Target, acyl carrier protein from Hanseniaspora: MFRQIARLSTQQFRQPLTRLAYTPARFYATKQELVSDKLNDIVKTFVEEKGIKLPTALNDNMKLNEDLKLDSLDKVELIVAIEEEFELEINDEASDSFENLSQIKTFLNEKS

Starting nanobody: EVQLVESGGGLVQAGGSLRLSCVASGIDIKYSLLAWYRQPPGNERDWVATILFKMKKYADSVKGRFTVSRDNAKNTLYLQMNSLEPEDTATYYCWDADNDIWGQGTLVTVSS

Structure prediction before any mutation:
């Protein structure tokens, strides 16, 4: 984990220490990465507790019903878990619109 | 318009504790990606800790000794520093990643 973060920060952008304008903020995980990681953890824990086995790691295109096998009650419970972890309210219009993980991630990033 | 003001720095003996505060105005810190950085004398700013919602991350050098937190009602970010070492001597800054705004810094000096 530490090697991957350090490698992404320094190797991908080629020696940030050689740029005087480079800001220290670029050495930590982005907000989008933190939101995505947290949502994935919530969803992974949720499906495991339901006994659902996923064929691959989670990805943004997975649909809540077809890919994650969540029924209407499961979706409500998942939304409640997300609200608790992100300390926010998700109104019925927004929660009804979520079909895949990408839409949830977009909502969470826009909310903050 | 966004302002961050750090306080709580000072002189402390090794093994001691301090709590730093960062009062924010012009933003609602509940939804903000916030961080603490420190700049040791003669060195570059180093990342210390990050908080987003309930998610907290720490630099290896401070894990187990420092705790980041926030009080949403006071719009204030905190850094609790325990078991301080002379190597923790630095100017500590809070940073709002969303707006790329830094506070003025508060000096912490740890004597042996």

The site includes the target's helical residues K31, L34, K38 and F86 and loop residues such as E87 and S112, a mix of charged and hydrophobic surface. Numbering runs sequentially along each chain, without an antibody scheme. All structures and mutational effects here are inferred from computation, not measured. Each mutant is built on and compared with the reference, the best design so far, initially the starting nanobody.

What does K30A, in CDR1, do?

Result: Predicted binding is reduced. The binder's K30 lies against target E87, and alanine gives up both its reach and its positive charge. That may matter beside a glutamate, but the mutant has no reliable pose to check.

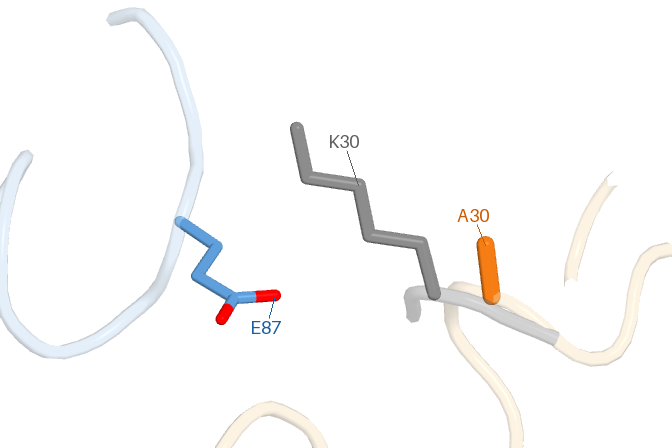
K30A near target E87, with the old side chain gray, the new one orange and target residues blue, as in all close-ups. Only one of the repeated predictions is pictured each time, with dashes for its possible hydrogen bonds; a bond that most other predictions lack is treated as absent in the text.

How does M55N, in CDR2, fare?

Result: The modelled interaction gets weaker. Methionine rests on target L34 and K38. The mutant cannot be placed with confidence, but short, polar asparagine is plausibly a poor partner for leucine and the hydrocarbon stem of lysine.

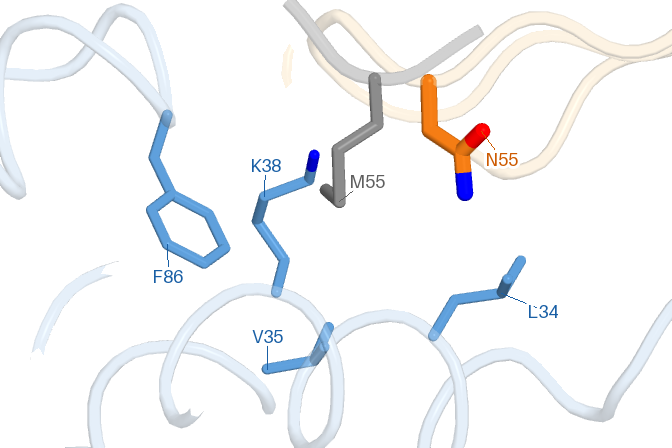
M55N with target L34, V35, K38 and F86.

What follows from Y31M/L52R/F53Y/M55G, across CDR1 and CDR2?

Result: Predicted binding falls. In the reference, Y31 meets target K31 and S112, L52 meets K31 and L34, F53 meets F86, and M55 meets L34 and K38. Arginine brings positive charge near a lysine and glycine removes a side chain, but with an uncertain pose, no single mutation can be blamed.

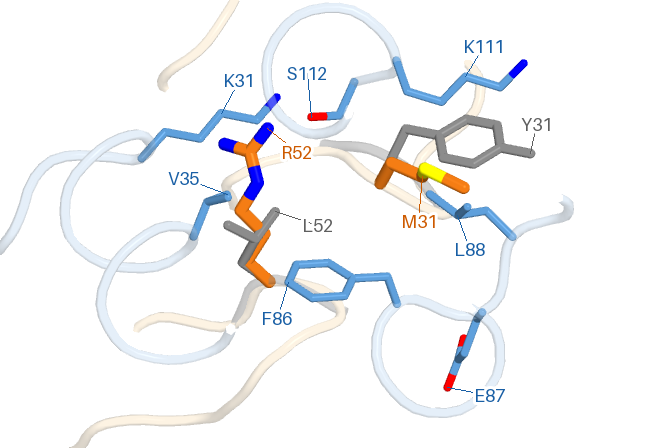
Y31M and L52R overlaid on the reference pose, with target K31, V35, F86 and S112.

And L52M/F53Y/K54E/D98I, across CDR2 and CDR3?

Result: The modelled interaction weakens, and no dependable pose emerges. The binder's K54 normally hydrogen-bonds to the backbone of target E84 and touches E87, so glutamate could be repelled there. Isoleucine cannot keep D98's salt bridge to target K31. These possible costs are entangled with the other mutations.

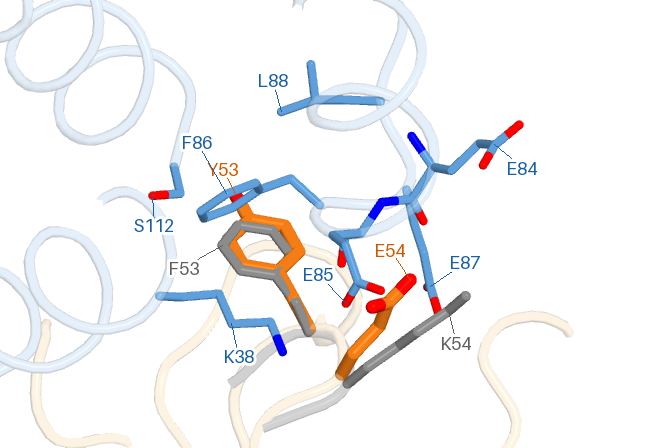
F53Y and K54E overlaid on the reference pose, with target E84, E85, F86 and E87.

What happens with L33Y, in CDR1?

Result: Predicted binding is essentially unchanged. Leucine touches target K31, while tyrosine also reaches T30 and L34 and hydrogen-bonds to the backbone of A29. Target S112 switches partners from the binder's Y31 to F53. Extra contacts need not bring a net gain.

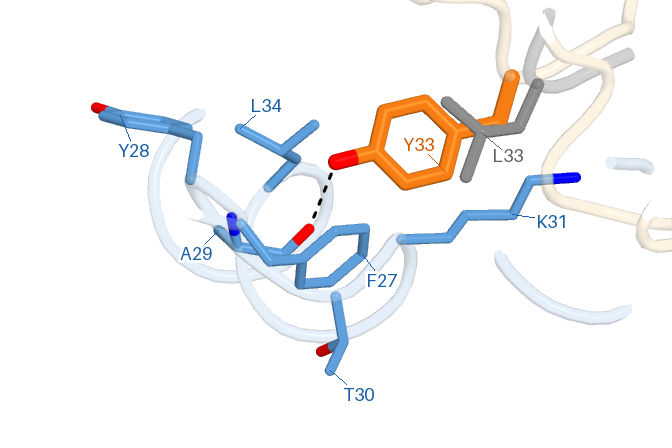
L33Y with target A29, T30, K31 and L34.

How does K30R/L33D/K54R/W95F, spanning all the CDRs, compare?

Result: Predicted binding is reduced. The lysine-to-arginine swaps preserve charge near target E87, but aspartate replaces the leucine against target K31, and phenylalanine shrinks the ring against target Y28. Without a trustworthy pose, the cause stays open.

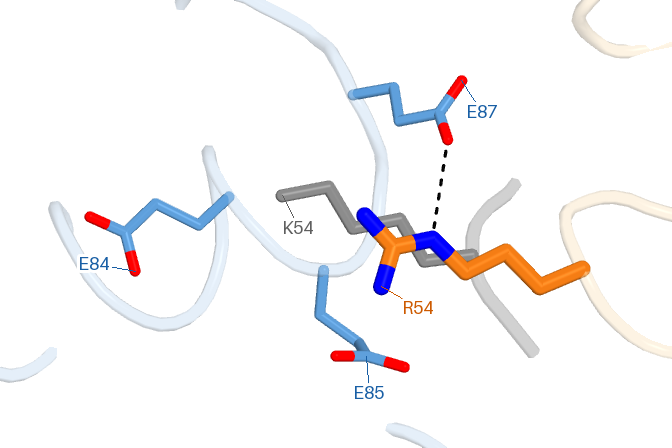
K54R with target E84, E85 and E87.

What does L52M, in CDR2, do alone?

Result: The modelled interaction gets weaker. Leucine sits against target K31 and L34, whereas the mutant's placement is uncertain. Methionine is also hydrophobic, so its longer, unbranched shape may be the difficulty.

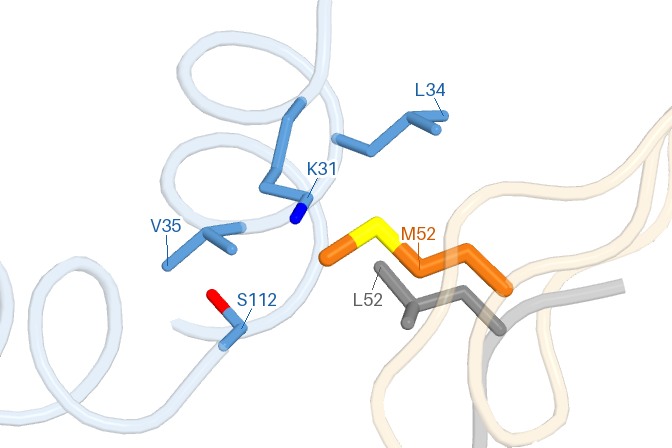
L52M with target K31, L34 and V35.

What is the effect of F53W, in CDR2?

Result: Predicted binding stays about level. Tryptophan keeps phenylalanine's contact with target F86 and adds V35 as the pose shifts. This hydrophobic patch appears to accept a larger ring without rewarding it.

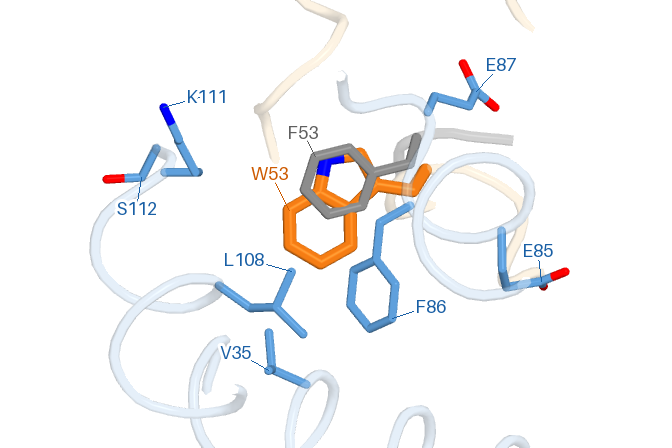
F53W with target V35, F86 and L108.

How does D98W, in CDR3, fare?

Result: Predicted binding drops, with no reliable pose. Aspartate forms a salt bridge with target K31, which bulky, neutral tryptophan cannot do. The lost charge pair is a likely cause, though added bulk could contribute.

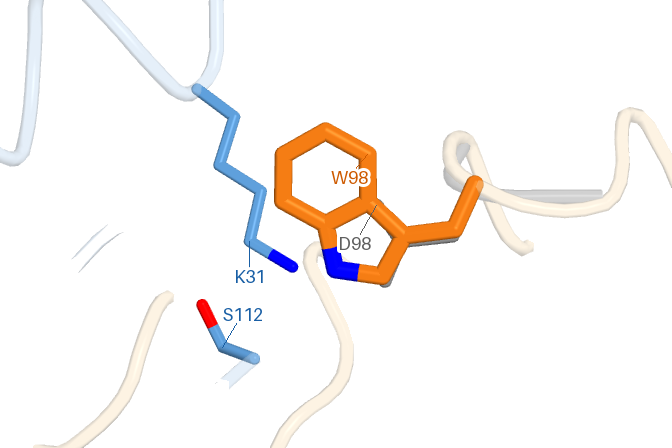
D98W overlaid on the reference pose, with target K31 and S112.

What follows from F53H, in CDR2?

Result: The modelled interaction holds roughly steady. Histidine trades the contact with target F86 for packing and a hydrogen bond with E87. The pose shifts, the binder's Y31 lets go of target K31 and S112, and its framework Y37 leaves target P24. The new polar contact may offset these losses.

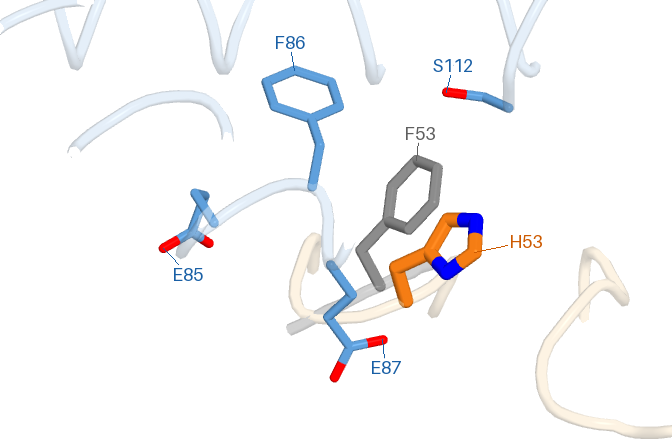
F53H with target F86, E87 and S112.

What happens with M55L, in CDR2?

Result: Predicted binding is reduced. Leucine might seem a natural replacement for methionine against target L34 and K38, yet the mutant finds no dependable pose. Hydrophobicity alone is apparently not enough here, and shape probably matters too.

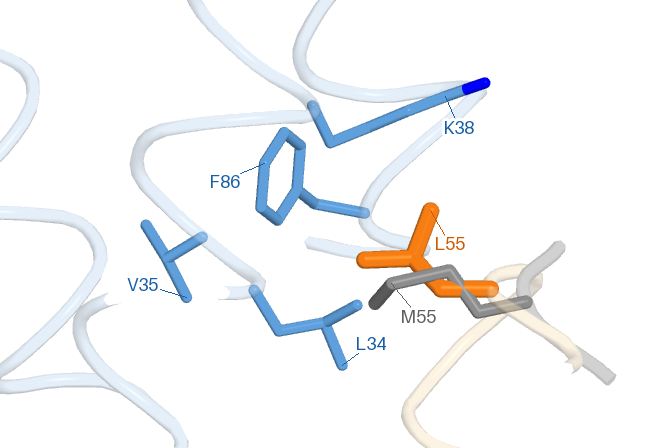
M55L with target L34, V35, K38 and F86.

How does L52V, in CDR2, compare?

Result: The modelled interaction gets stronger, and this mutant becomes the reference. Valine keeps leucine's contacts with target K31 and L34. The pose shifts and the binder's F53 gains target V35 and L88, while framework Y37 loses target P24 and R70 loses its salt bridge to E87. A shorter side chain may let the neighboring ring settle further into the hydrophobic patch.

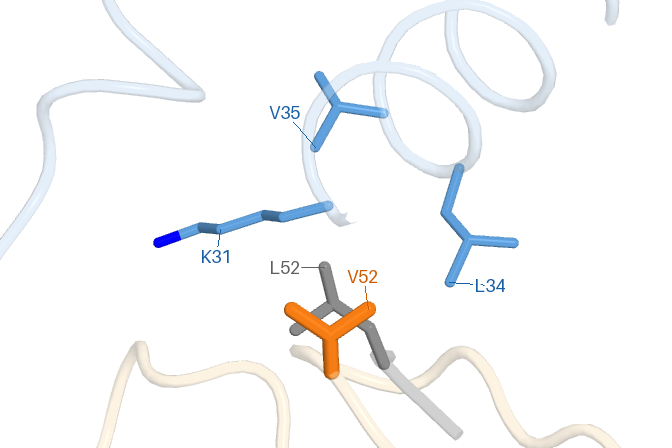
L52V with target K31, L34 and V35.

What does N99H, in CDR3, do?

Result: Predicted binding is improved, so the reference now carries L52V/N99H. Neither asparagine nor histidine touches the target consistently. The pose shifts and the binder's M55 loses a contact with target F86, so the contacts do not explain the gain.

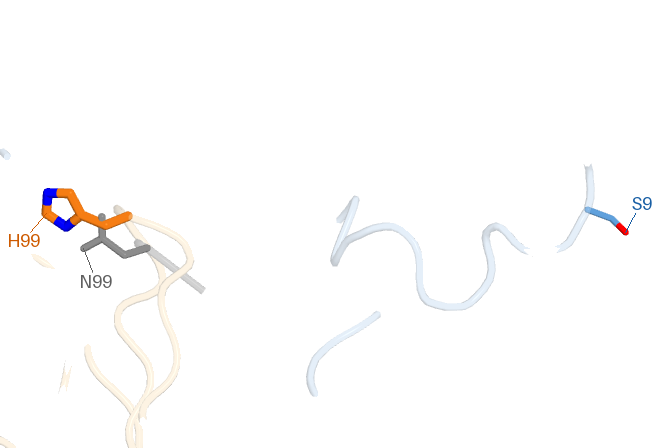
N99H with target S9.

And Y31S/L33V/V52R/F53V, across CDR1 and CDR2?

Result: The modelled interaction becomes far weaker, and the pose is uncertain. In the reference, Y31 lies against target L88, K111 and S112, and F53 against K31, V35, F86 and L88. Both rings go, L33 is shortened, and arginine replaces the valine beside target K31. Lost packing and charge repulsion are both plausible.

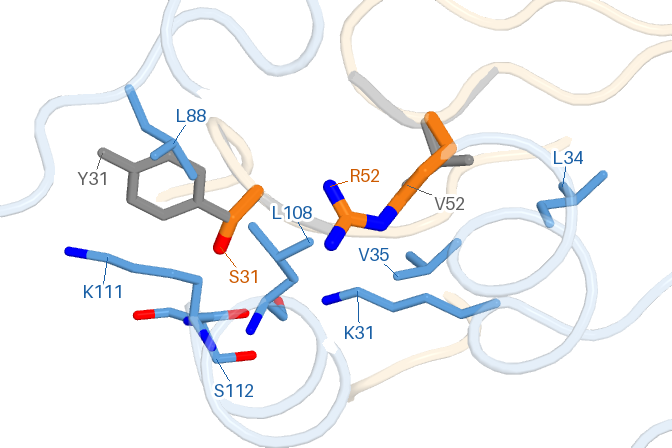
V52R and Y31S overlaid on the reference pose, with target K31, L34, L88 and S112.

What follows from Y31S/V52I/F53D/K57I, in CDR1 and CDR2?

Result: Predicted binding is reduced. The binder adopts a different pose, in which S31 has no lasting contact and I52 keeps target K31 but loses L34. D53 leaves the hydrophobic patch to form a salt bridge with K31 and touch S112, while I57 adds K38 and F86 to its contact with L34. The new contacts seem not to repay the lost aromatic packing.

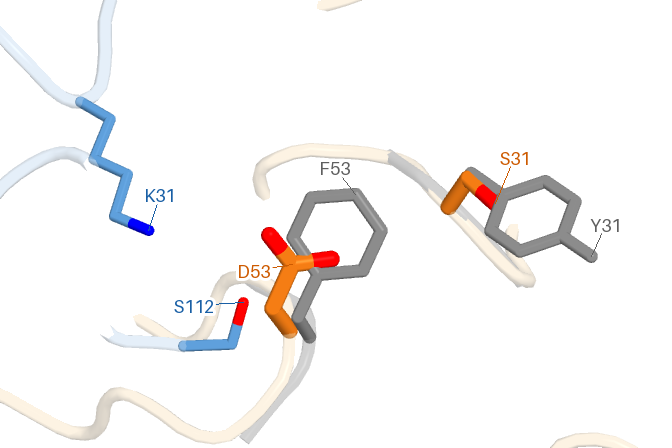
F53D and Y31S with target K31 and S112, the reference binder overlaid on the new pose.

What is the effect of M55E, in CDR2?

Result: Predicted binding falls sharply. Methionine covers target L34, V35 and K38, whereas glutamate keeps only K38, now with a salt bridge. That charge pair apparently cannot replace nonpolar contact with L34 and V35.

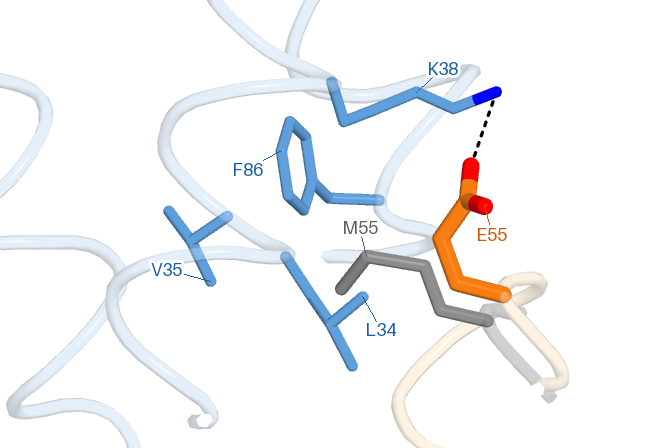
M55E with target L34, V35, K38 and F86.

How does K30E/K57E/H99R/D100E, spanning all the CDRs, fare?

Result: The modelled interaction gets weaker. The pose shifts, but the binder's position 57 still touches target L34, and 30, 99 and 100 make no persistent contact before or after. The contacts offer no explanation, although the binder's more negative charge could play a part.

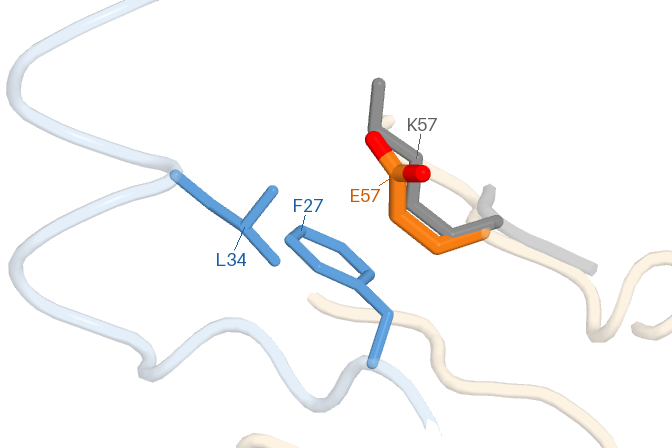
K57E with target F27 and L34.

What happens with F53Y/K54A/M55I/K57R, all in CDR2?

Result: Predicted binding is improved, and this mutant becomes the reference. Y53 keeps target V35, F86 and L88, gives up K31, and gains L108, with a hydrogen bond to its backbone. A54 keeps E87 and exchanges E85 for F86, I55 keeps L34 and K38 and exchanges V35 for F86, and R57 stays on L34. As the pose shifts, the binder's Y31 loses target L88 and W95 loses Y28. The new hydrogen bond and fuller cover of F86 may help, but no mutation earns the credit alone, and F53Y also appears in mutants predicted to bind less well.

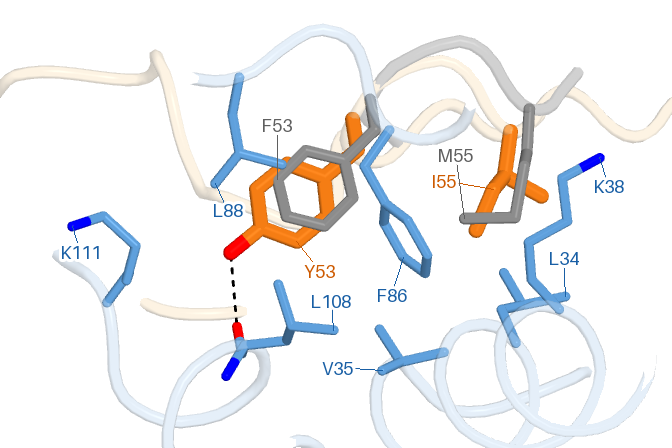
F53Y and M55I with target L34, V35, K38, F86, L88 and L108.

How does D100K, in CDR3, compare?

Result: Predicted binding is about the same, and the reference stands. The pose shifts, but neither residue holds a contact with the target, which may be why the charge reversal matters little.

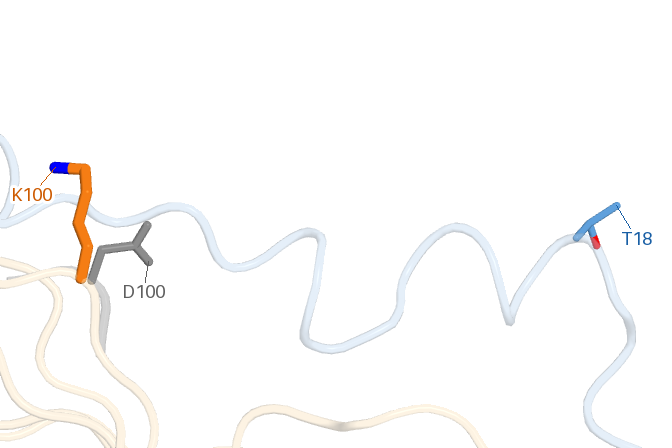
D100K with target T18.

The best design overall carries L52V/F53Y/K54A/M55I/K57R/N99H. Its interface is modelled with confidence, and its predicted binding is far stronger than at the start.

Final nanobody: EVQLVESGGGLVQAGGSLRLSCVASGIDIKYSLLAWYRQPPGNERDWVATIVYAIKRYADSVKGRFTVSRDNAKNTLYLQMNSLEPEDTATYYCWDADHDIWGQGTLVTVSS

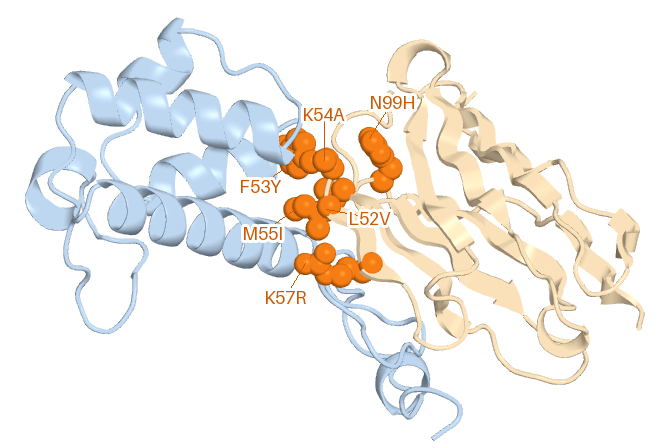
The final complex, with the target pale blue, the binder pale orange and side chains that differ from the start as orange spheres.

The predictions favor a binder whose CDR2 covers the target's hydrophobic L34, V35, F86, L88 and L108. Binder position 52 does best with compact valine against target K31 and L34. Position 53 suits a ring, in the best design a tyrosine that also hydrogen-bonds to the backbone of target L108. Position 55 favors a nonpolar side chain of suitable shape: methionine, or isoleucine alongside A54 and R57. Around this core, the best design keeps Y31 against target K111 and S112, while Y31's backbone hydrogen bond, L33's packing and D98's salt bridge all engage target K31. Histidine is favored at 99 for reasons the contacts leave unclear.

The predictions argue against methionine at 52, asparagine, leucine and especially glutamate at 55, tryptophan at 98 and, in the starting design, alanine at 30. They also disfavor the combinations that remove the rings at 31 and 53 together. On this target, a new salt bridge appears to be a poor exchange for well-fitted hydrophobic packing.